Researcher: The surface this antibody Fv covers is a patch of loops, strand and helix on a Chloroflexota FeS cluster biogenesis domain-containing protein.

The target sequence is: MKISDKAKQELLKIRTDRLKDPTKTLKIVTFPLWQGEGDFGIVIQEKFDTDVIIKDENGSELLSVDAHISETVEKAALDFIVVNNMPSFKIDIY

The starting antibody, numbered sequentially along each chain, is: VH: QVQLQESGPGLVKPSETLSLTCTVSGFSSSRYTDHWVRQAPGKGLEWLGLIKNDTNPKYNTPFTSRLTISVDTSKNQFSLKLSSVTAADTAVYYCARFDSSYDFHWGQGTLVTVSS VL: EIVLTQSPDFQSVTPKEKVTITCRASQSVGLVLHWYQQKPDQSPKLLIKHTSASDSGIPSRFSGSGSGTDFTLTINSLEAEDAATYYCQQIWKPDVTFGQGTKLEIK

Here is the predicted structure of the unmutated complex.
Amino acid sequence: MKISDKAKQELLKIRTDRLKDPTKTLKIVTFPLWQGEGDFGIVIQEKFDTDVIIKDENGSELLSVDAHISETVEKAALDFIVVNNMPSFKIDIY
Amino acid sequence: QVQLQESGPGLVKPSETLSLTCTVSGFSSSRYTDHWVRQAPGKGLEWLGLIKNDTNPKYNTPFTSRLTISVDTSKNQFSLKLSSVTAADTAVYYCARFDSSYDFHWGQGTLVTVSS
Amino acid sequence: EIVLTQSPDFQSVTPKEKVTITCRASQSVGLVLHWYQQKPDQSPKLLIKHTSASDSGIPSRFSGSGSGTDFTLTINSLEAEDAATYYCQQIWKPDVTFGQGTKLEIK
């Protein structure tokens, strides 16, 4: 997965501001756990030992991916964009 | 350890509303979706729709005008209502929960017959 | 909508044979394809999740493979208790769909 610098910064901010429960993390999910626009979403959800961890260049965790969807996610790109003053993550699969 | 149990009438008259409830017990994750699936006699499995634990349902397209899925979180229950039933709606109805481990947990199913 | 087409619809098989069931999706579903076994008067039982991962307690004779649009369930050395109907299921695009089923009978 390719992650833009803007997306990395926003993910680290969310992790600092919203991840309070140490049993949970930011995860990429698909339908049906994701009901928003696009094929993927980012939610706070339980950690699993089998999760694939996506890290920044300093080794900090950005996202977790369920091992079952990790290959599909590897083909995706993640950006953070503002459209009509509404900030959101954008995840495009190839 | 998650267990699902369907309940409701086994016989419904044509043109009336089919109503079922699923009671969920056991430990569950913080994120899940609750589903209804049916199987007409001698036929395959047909997904009816889902509801996220407190938000808008999503229905399979053929059912959007007749199907209502709702939740009662205080009782750990979710329900199915299918209006204007015909004999074609005779089926075994299954409830299921999909959770963060990417697994479905299925109920045992309940036969509903639509007959005069 | 994604249509899943299984082959064959029905097969009469002898114990100890290798059985192959295919599932073809009308659009790519990545690896998010599951296989279920259903015996008469029972709810569906998950065999294989995410194309190739066996569910807990599933006999090793069951295996899955594939990606994108073409998927296979294989039973190496069929046993009498494997007489059942098998369904593929996708949970990728805006809904959940099932294949039409493949019924296996013991000859």

Modeller: Every structure and outcome here is predicted, and none comes from a binding measurement. Each variant is compared with the current lead, initially the starting antibody.

Researcher: What does heavy-chain T33E, in CDR-H1, do?

Modeller: Predicted affinity falls sharply. Thr33 rests against target Pro32, whereas the glutamate variant has no reliable pose. A longer, charged side chain probably suits that nonpolar ring poorly.

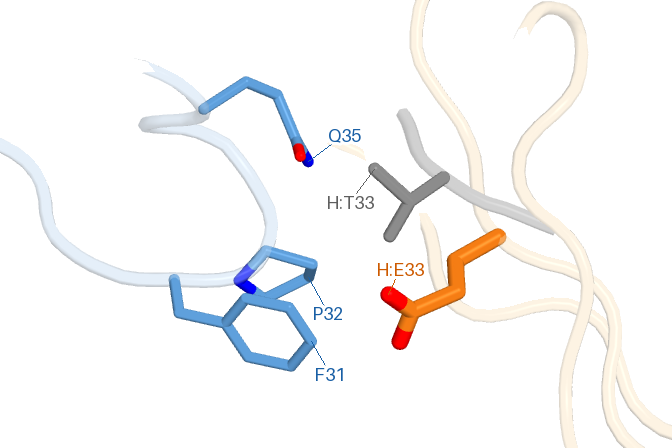
Heavy-chain T33E near target Phe31, Pro32 and Gln35, with the old side chain gray, the new orange and target residues blue. These views use one predicted model apiece and draw its polar contacts as dashes; some don't hold up in repeat predictions, and the text doesn't count them.

Researcher: And heavy-chain S101V, in CDR-H3?

Modeller: It is expected to hurt badly. Ser101 grazes target Phe48; with valine, the docking is uncertain. Branching next to the backbone may strain the loop.

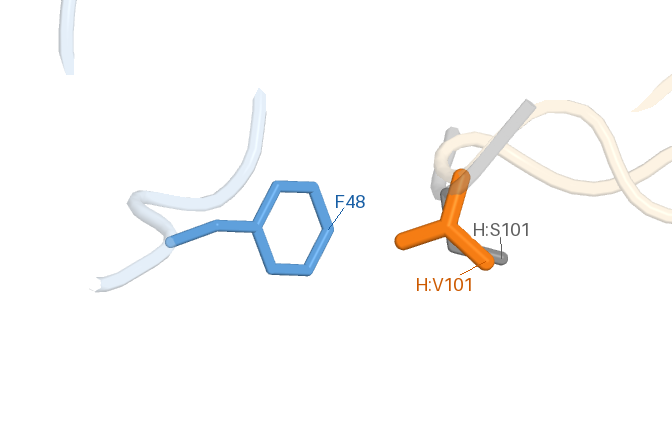
Heavy-chain S101V beside target Phe48.

Researcher: What about light-chain K93T, in CDR-L3?

Modeller: It comes out far behind in the prediction. Lys93 lightly touches target Phe31 and Asp39, and threonine cannot be placed confidently. Losing a positive charge near the aspartate may matter.

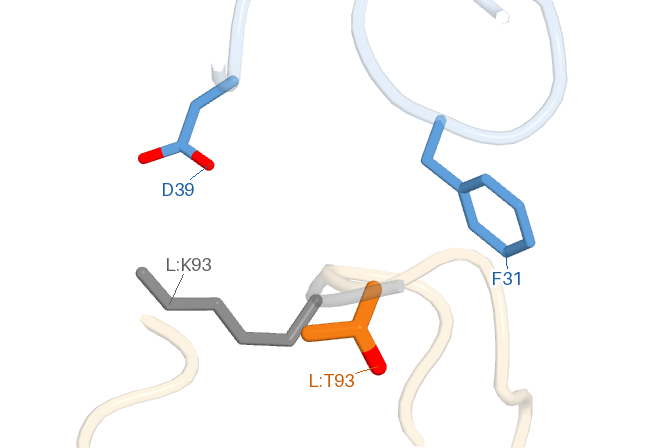
Light-chain K93T overlaid on the earlier pose, with target Phe31 and Asp39.

Researcher: How does heavy-chain Y102T, in CDR-H3, fare?

Modeller: Predicted affinity falls. Tyr102 hydrogen-bonds to target Thr30, including its backbone, and lies against Leu33 and Asp66. Threonine gives no dependable pose and is probably too short to span them.

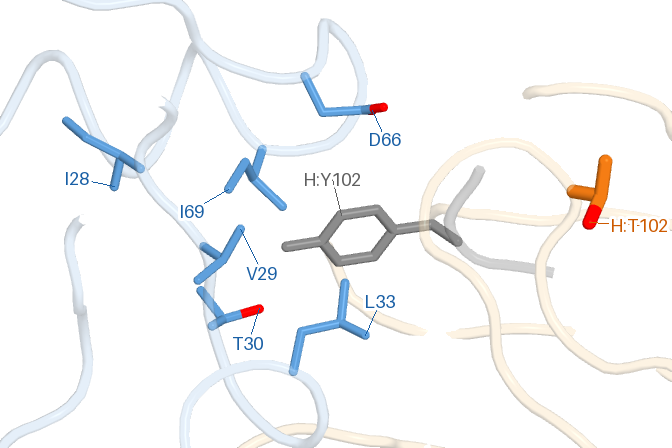
Heavy-chain Y102T overlaid on the earlier pose, with target Thr30, Leu33 and Asp66.

Researcher: And heavy-chain L50Q, in CDR-H2?

Modeller: It is computed to be strongly unfavorable. Leu50 sits against target Phe31, while glutamine leaves the pose unresolved. That aromatic ring likely prefers a nonpolar neighbor.

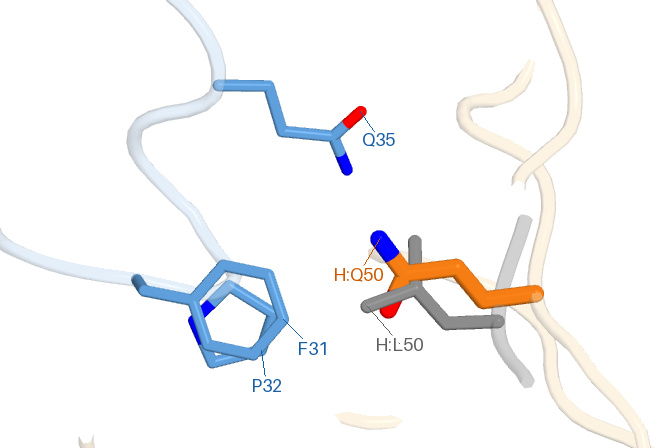
Heavy-chain L50Q near target Phe31, Pro32 and Gln35.

Researcher: What if heavy-chain Y102F accompanies light-chain H50Q, in CDR-L2?

Modeller: Predicted affinity drops steeply, with no trustworthy pose. Phenylalanine lacks the hydroxyl tyrosine can offer target Thr30, and glutamine replaces a ring that meets target His68. Neither mutation can be blamed alone.

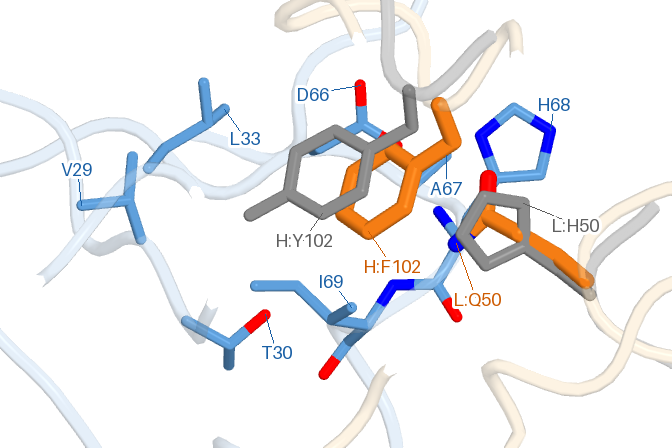
Heavy-chain Y102F and light-chain H50Q overlaid on the earlier pose, with target Thr30, Leu33, Asp66 and His68.

Researcher: What does light-chain L31K, in CDR-L1, do?

Modeller: It is expected to help, and this variant becomes the current lead. Leu31 presses against target Glu71 on the helix; lysine only brushes it. The benefit may come from opposite charges attracting.

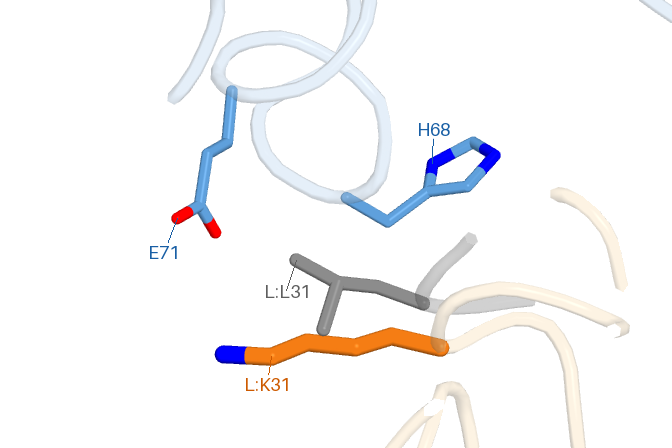
Light-chain L31K near target His68 and Glu71.

Researcher: And heavy-chain T33N together with F98I, in CDR-H3?

Modeller: The pair comes out far behind in the prediction. Both original residues contact target Pro32, and Phe98 also meets target Leu33. Their replacements have no reliable placement, perhaps because the fit around the proline is disturbed.

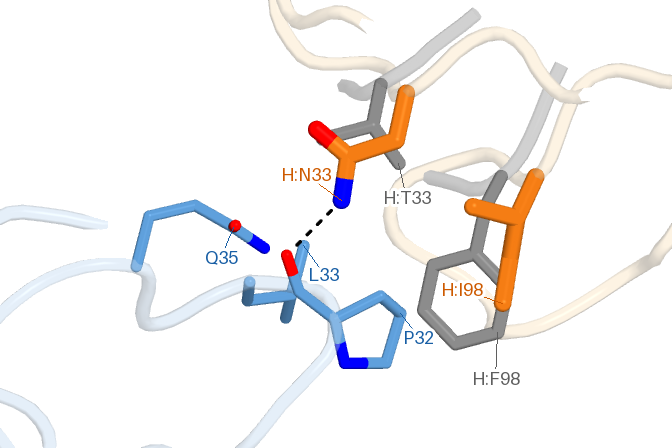
Heavy-chain T33N and F98I near target Pro32, Leu33 and Gln35.

Researcher: How about light-chain D95T, in CDR-L3?

Modeller: Predicted affinity is about unchanged, so Asp95 stays. Either residue only skims target Phe31. Heavy-chain Lys52 gains target Gln35 and light-chain Trp92 gains target Phe40, while heavy-chain Lys58 loses target Phe31.

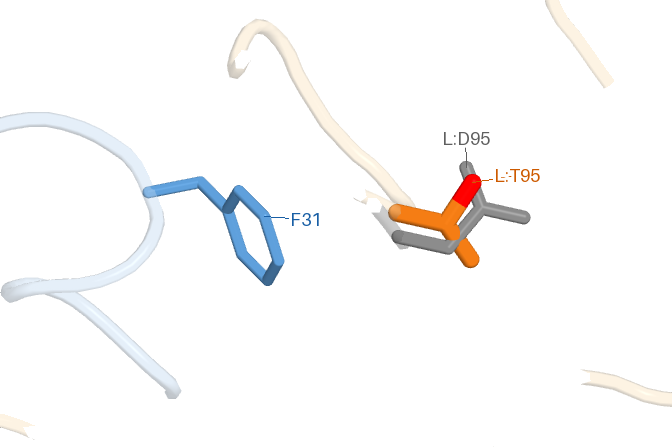
Light-chain D95T beside target Phe31.

Researcher: And heavy-chain S101Q?

Modeller: It comes out level in the prediction and is not kept. Glutamine settles against target Phe48, which serine hardly reaches, but heavy-chain Ser100 loses its hydrogen bond to target Glu46. These and other shifts may cancel.

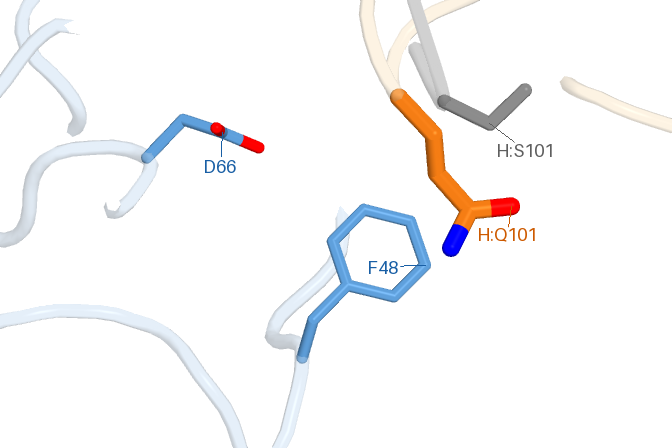
Heavy-chain S101Q near target Phe48 and Asp66.

Researcher: What about heavy-chain R31F, in CDR-H1?

Modeller: It is computed to be roughly neutral, and the current lead stands. Phenylalanine keeps arginine's contacts with target Val43 and Gln45 and adds Val29 and Leu33. However, heavy-chain Ser30 stops hydrogen-bonding to target Glu46, possibly offsetting the added hydrophobic contact.

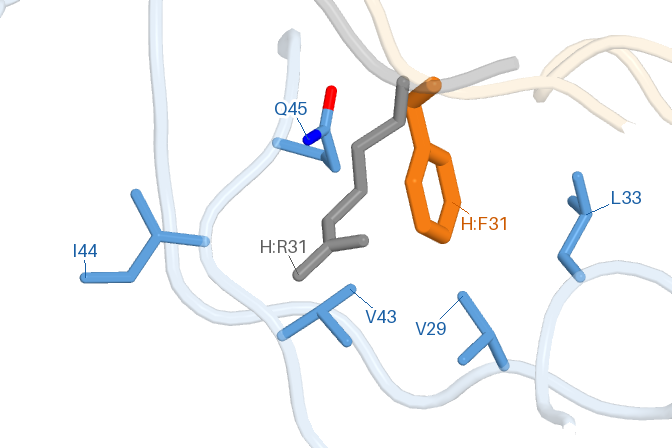
Heavy-chain R31F near target Val29, Leu33, Val43 and Gln45.

Researcher: And heavy-chain R31L with T33F?

Modeller: Together they are expected to hurt greatly. Arg31 meets target Val43 and Gln45, and Thr33 meets target Pro32, but the variant has no convincing pose. A bulky ring may crowd the proline, though the mutations' effects cannot be separated.

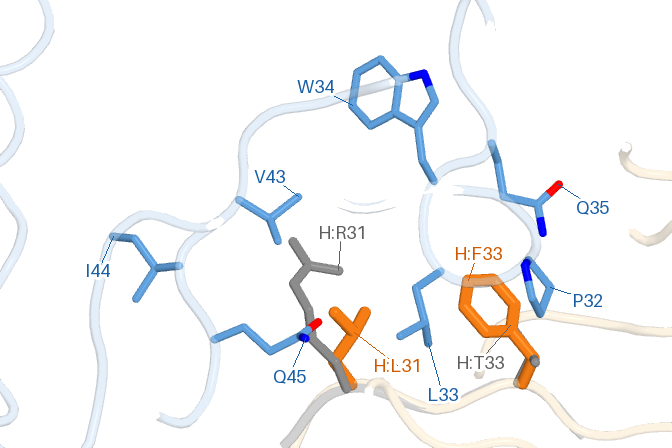
Heavy-chain R31L and T33F overlaid on the earlier pose, with target Pro32, Leu33, Val43 and Gln45.

Researcher: How does light-chain G30H, in CDR-L1, fare?

Modeller: Predicted affinity rises, making this the current lead. Glycine has no steady contact, whereas histidine reaches target Thr72 and Ile93, plausibly filling empty space. Light-chain Trp92 also gains target Phe40 and Ile93.

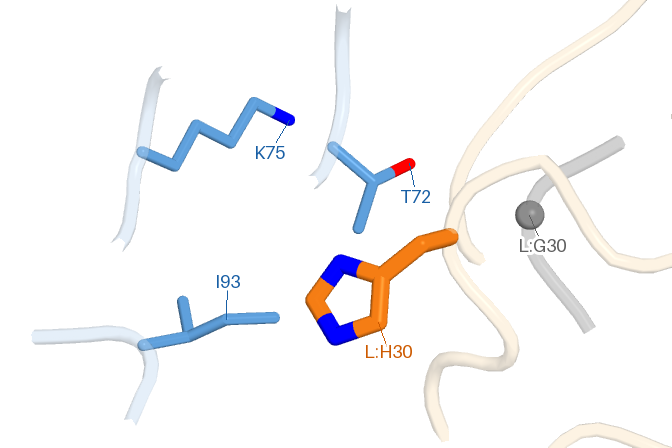
Light-chain G30H near target Thr72, Lys75 and Ile93.

Researcher: And heavy-chain K52Y, in CDR-H2?

Modeller: Predicted affinity hardly moves, so lysine stays. Lys52 hydrogen-bonds to the backbone of target Leu33 and lies along Gln35, which tyrosine merely brushes. Heavy-chain Arg31 picks up a bond to that backbone, perhaps compensating.

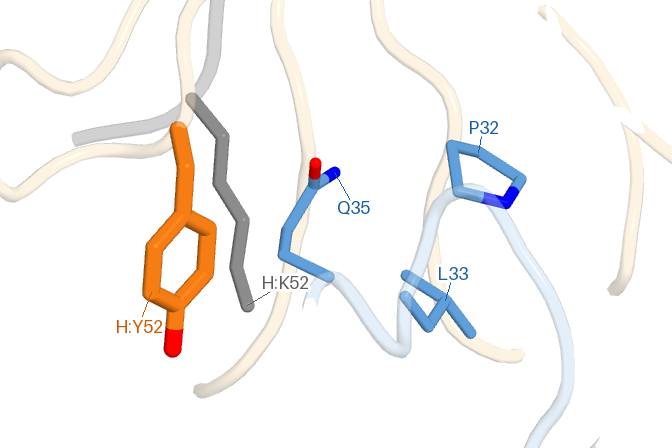
Heavy-chain K52Y near target Pro32, Leu33 and Gln35.

Researcher: What about heavy-chain L50V with light-chain H30S?

Modeller: The combination is computed to be unfavorable. Valine keeps leucine's contact with target Phe31, but serine loses target Ile93 and scarcely reaches Thr72. That suggests a cost from removing histidine, although valine may contribute.

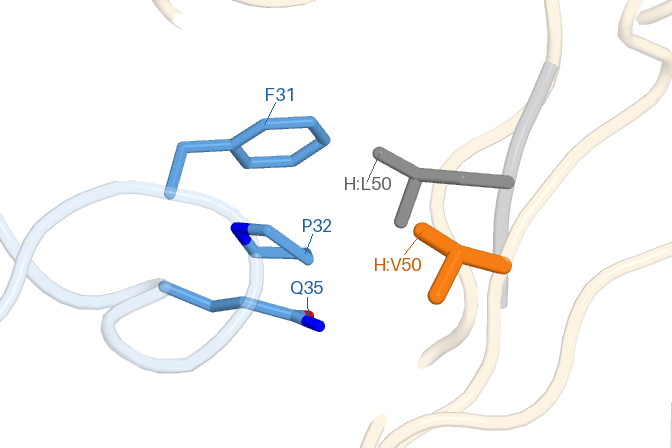
Heavy-chain L50V near target Phe31, Pro32 and Gln35.

Researcher: And heavy-chain R31F with S101Q?

Modeller: This variant comes out far ahead in the prediction and becomes the current lead. Phenylalanine again adds target Val29 and Leu33, and glutamine rests on target Phe48, while heavy-chain Ser30 loses a hydrogen bond to target Glu46. Each mutation alone is neutral in the design lacking light-chain G30H, and the contacts do not explain so large a difference.

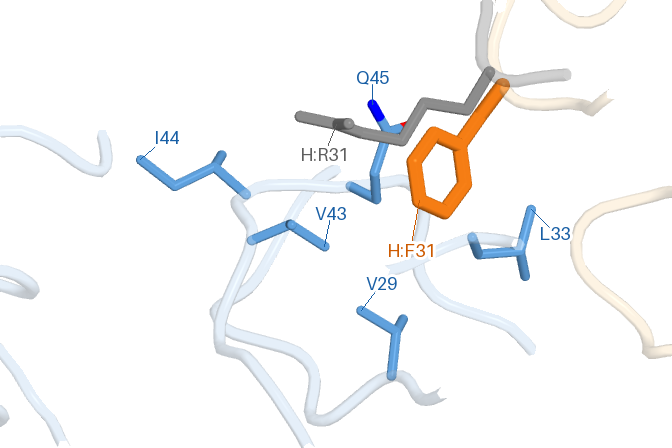
Heavy-chain R31F among target Val29, Leu33, Val43 and Gln45.

Researcher: What does heavy-chain Y102R do?

Modeller: It is expected to hurt, so tyrosine stays. Arginine keeps target Ile69 and trades a backbone hydrogen bond at target Thr30 for one at Phe31. It loses tyrosine's packing against target Thr30, Leu33 and Asp66, which probably needs the flat ring.

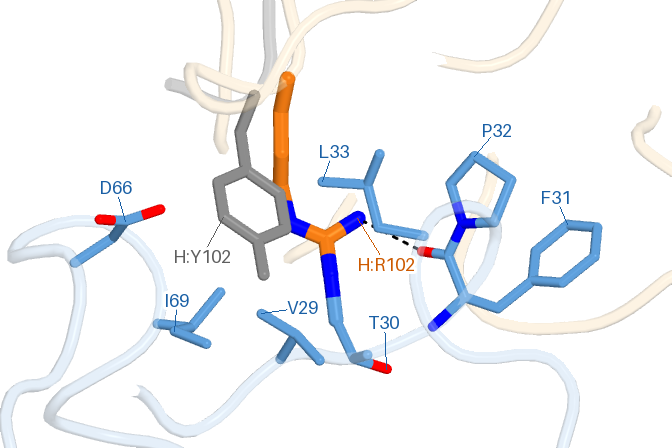
Heavy-chain Y102R near target Thr30, Phe31, Leu33, Asp66 and Ile69.

Researcher: Which design is best overall?

Modeller: The one carrying light-chain G30H and L31K with heavy-chain R31F and S101Q. It comes out far ahead of the start in the prediction, with a confidently modelled interface.

Its sequence is: VH: QVQLQESGPGLVKPSETLSLTCTVSGFSSSFYTDHWVRQAPGKGLEWLGLIKNDTNPKYNTPFTSRLTISVDTSKNQFSLKLSSVTAADTAVYYCARFDSQYDFHWGQGTLVTVSS VL: EIVLTQSPDFQSVTPKEKVTITCRASQSVHKVLHWYQQKPDQSPKLLIKHTSASDSGIPSRFSGSGSGTDFTLTINSLEAEDAATYYCQQIWKPDVTFGQGTKLEIK

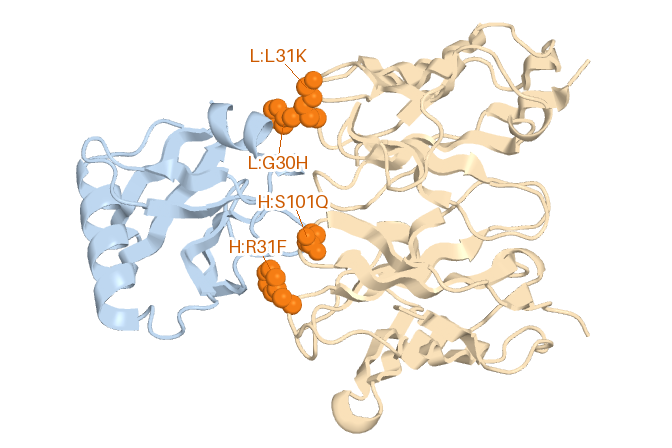
The final complex, with the target pale blue, the binder pale orange and side chains differing from the start as orange spheres.

Researcher: So what does this target want from a binder?

Modeller: The predictions favor a close, largely nonpolar fit around target Phe31, Pro32 and Leu33, supplied by heavy-chain Thr33, Leu50 and Phe98 and light-chain Ile91. Beside that loop, they favor heavy-chain Tyr102, offering both a ring and a hydrogen bond.

They also favor pairing an aromatic ring at heavy-chain position 31, over target Val29 and Val43, with glutamine at heavy-chain position 101, against target Phe48. The preferred light chain sets the rings of His30 and Trp92 against target Thr72 and Ile93, while its Lys31 and Lys93 form salt bridges with target Glu71 and Asp39, respectively.

In the heavy chain, the predictions argue against glutamate at 33, a polar glutamine at 50, a branched valine at 101 and replacing Tyr102. In the light chain, they argue against exchanging Lys93 for a short, uncharged threonine.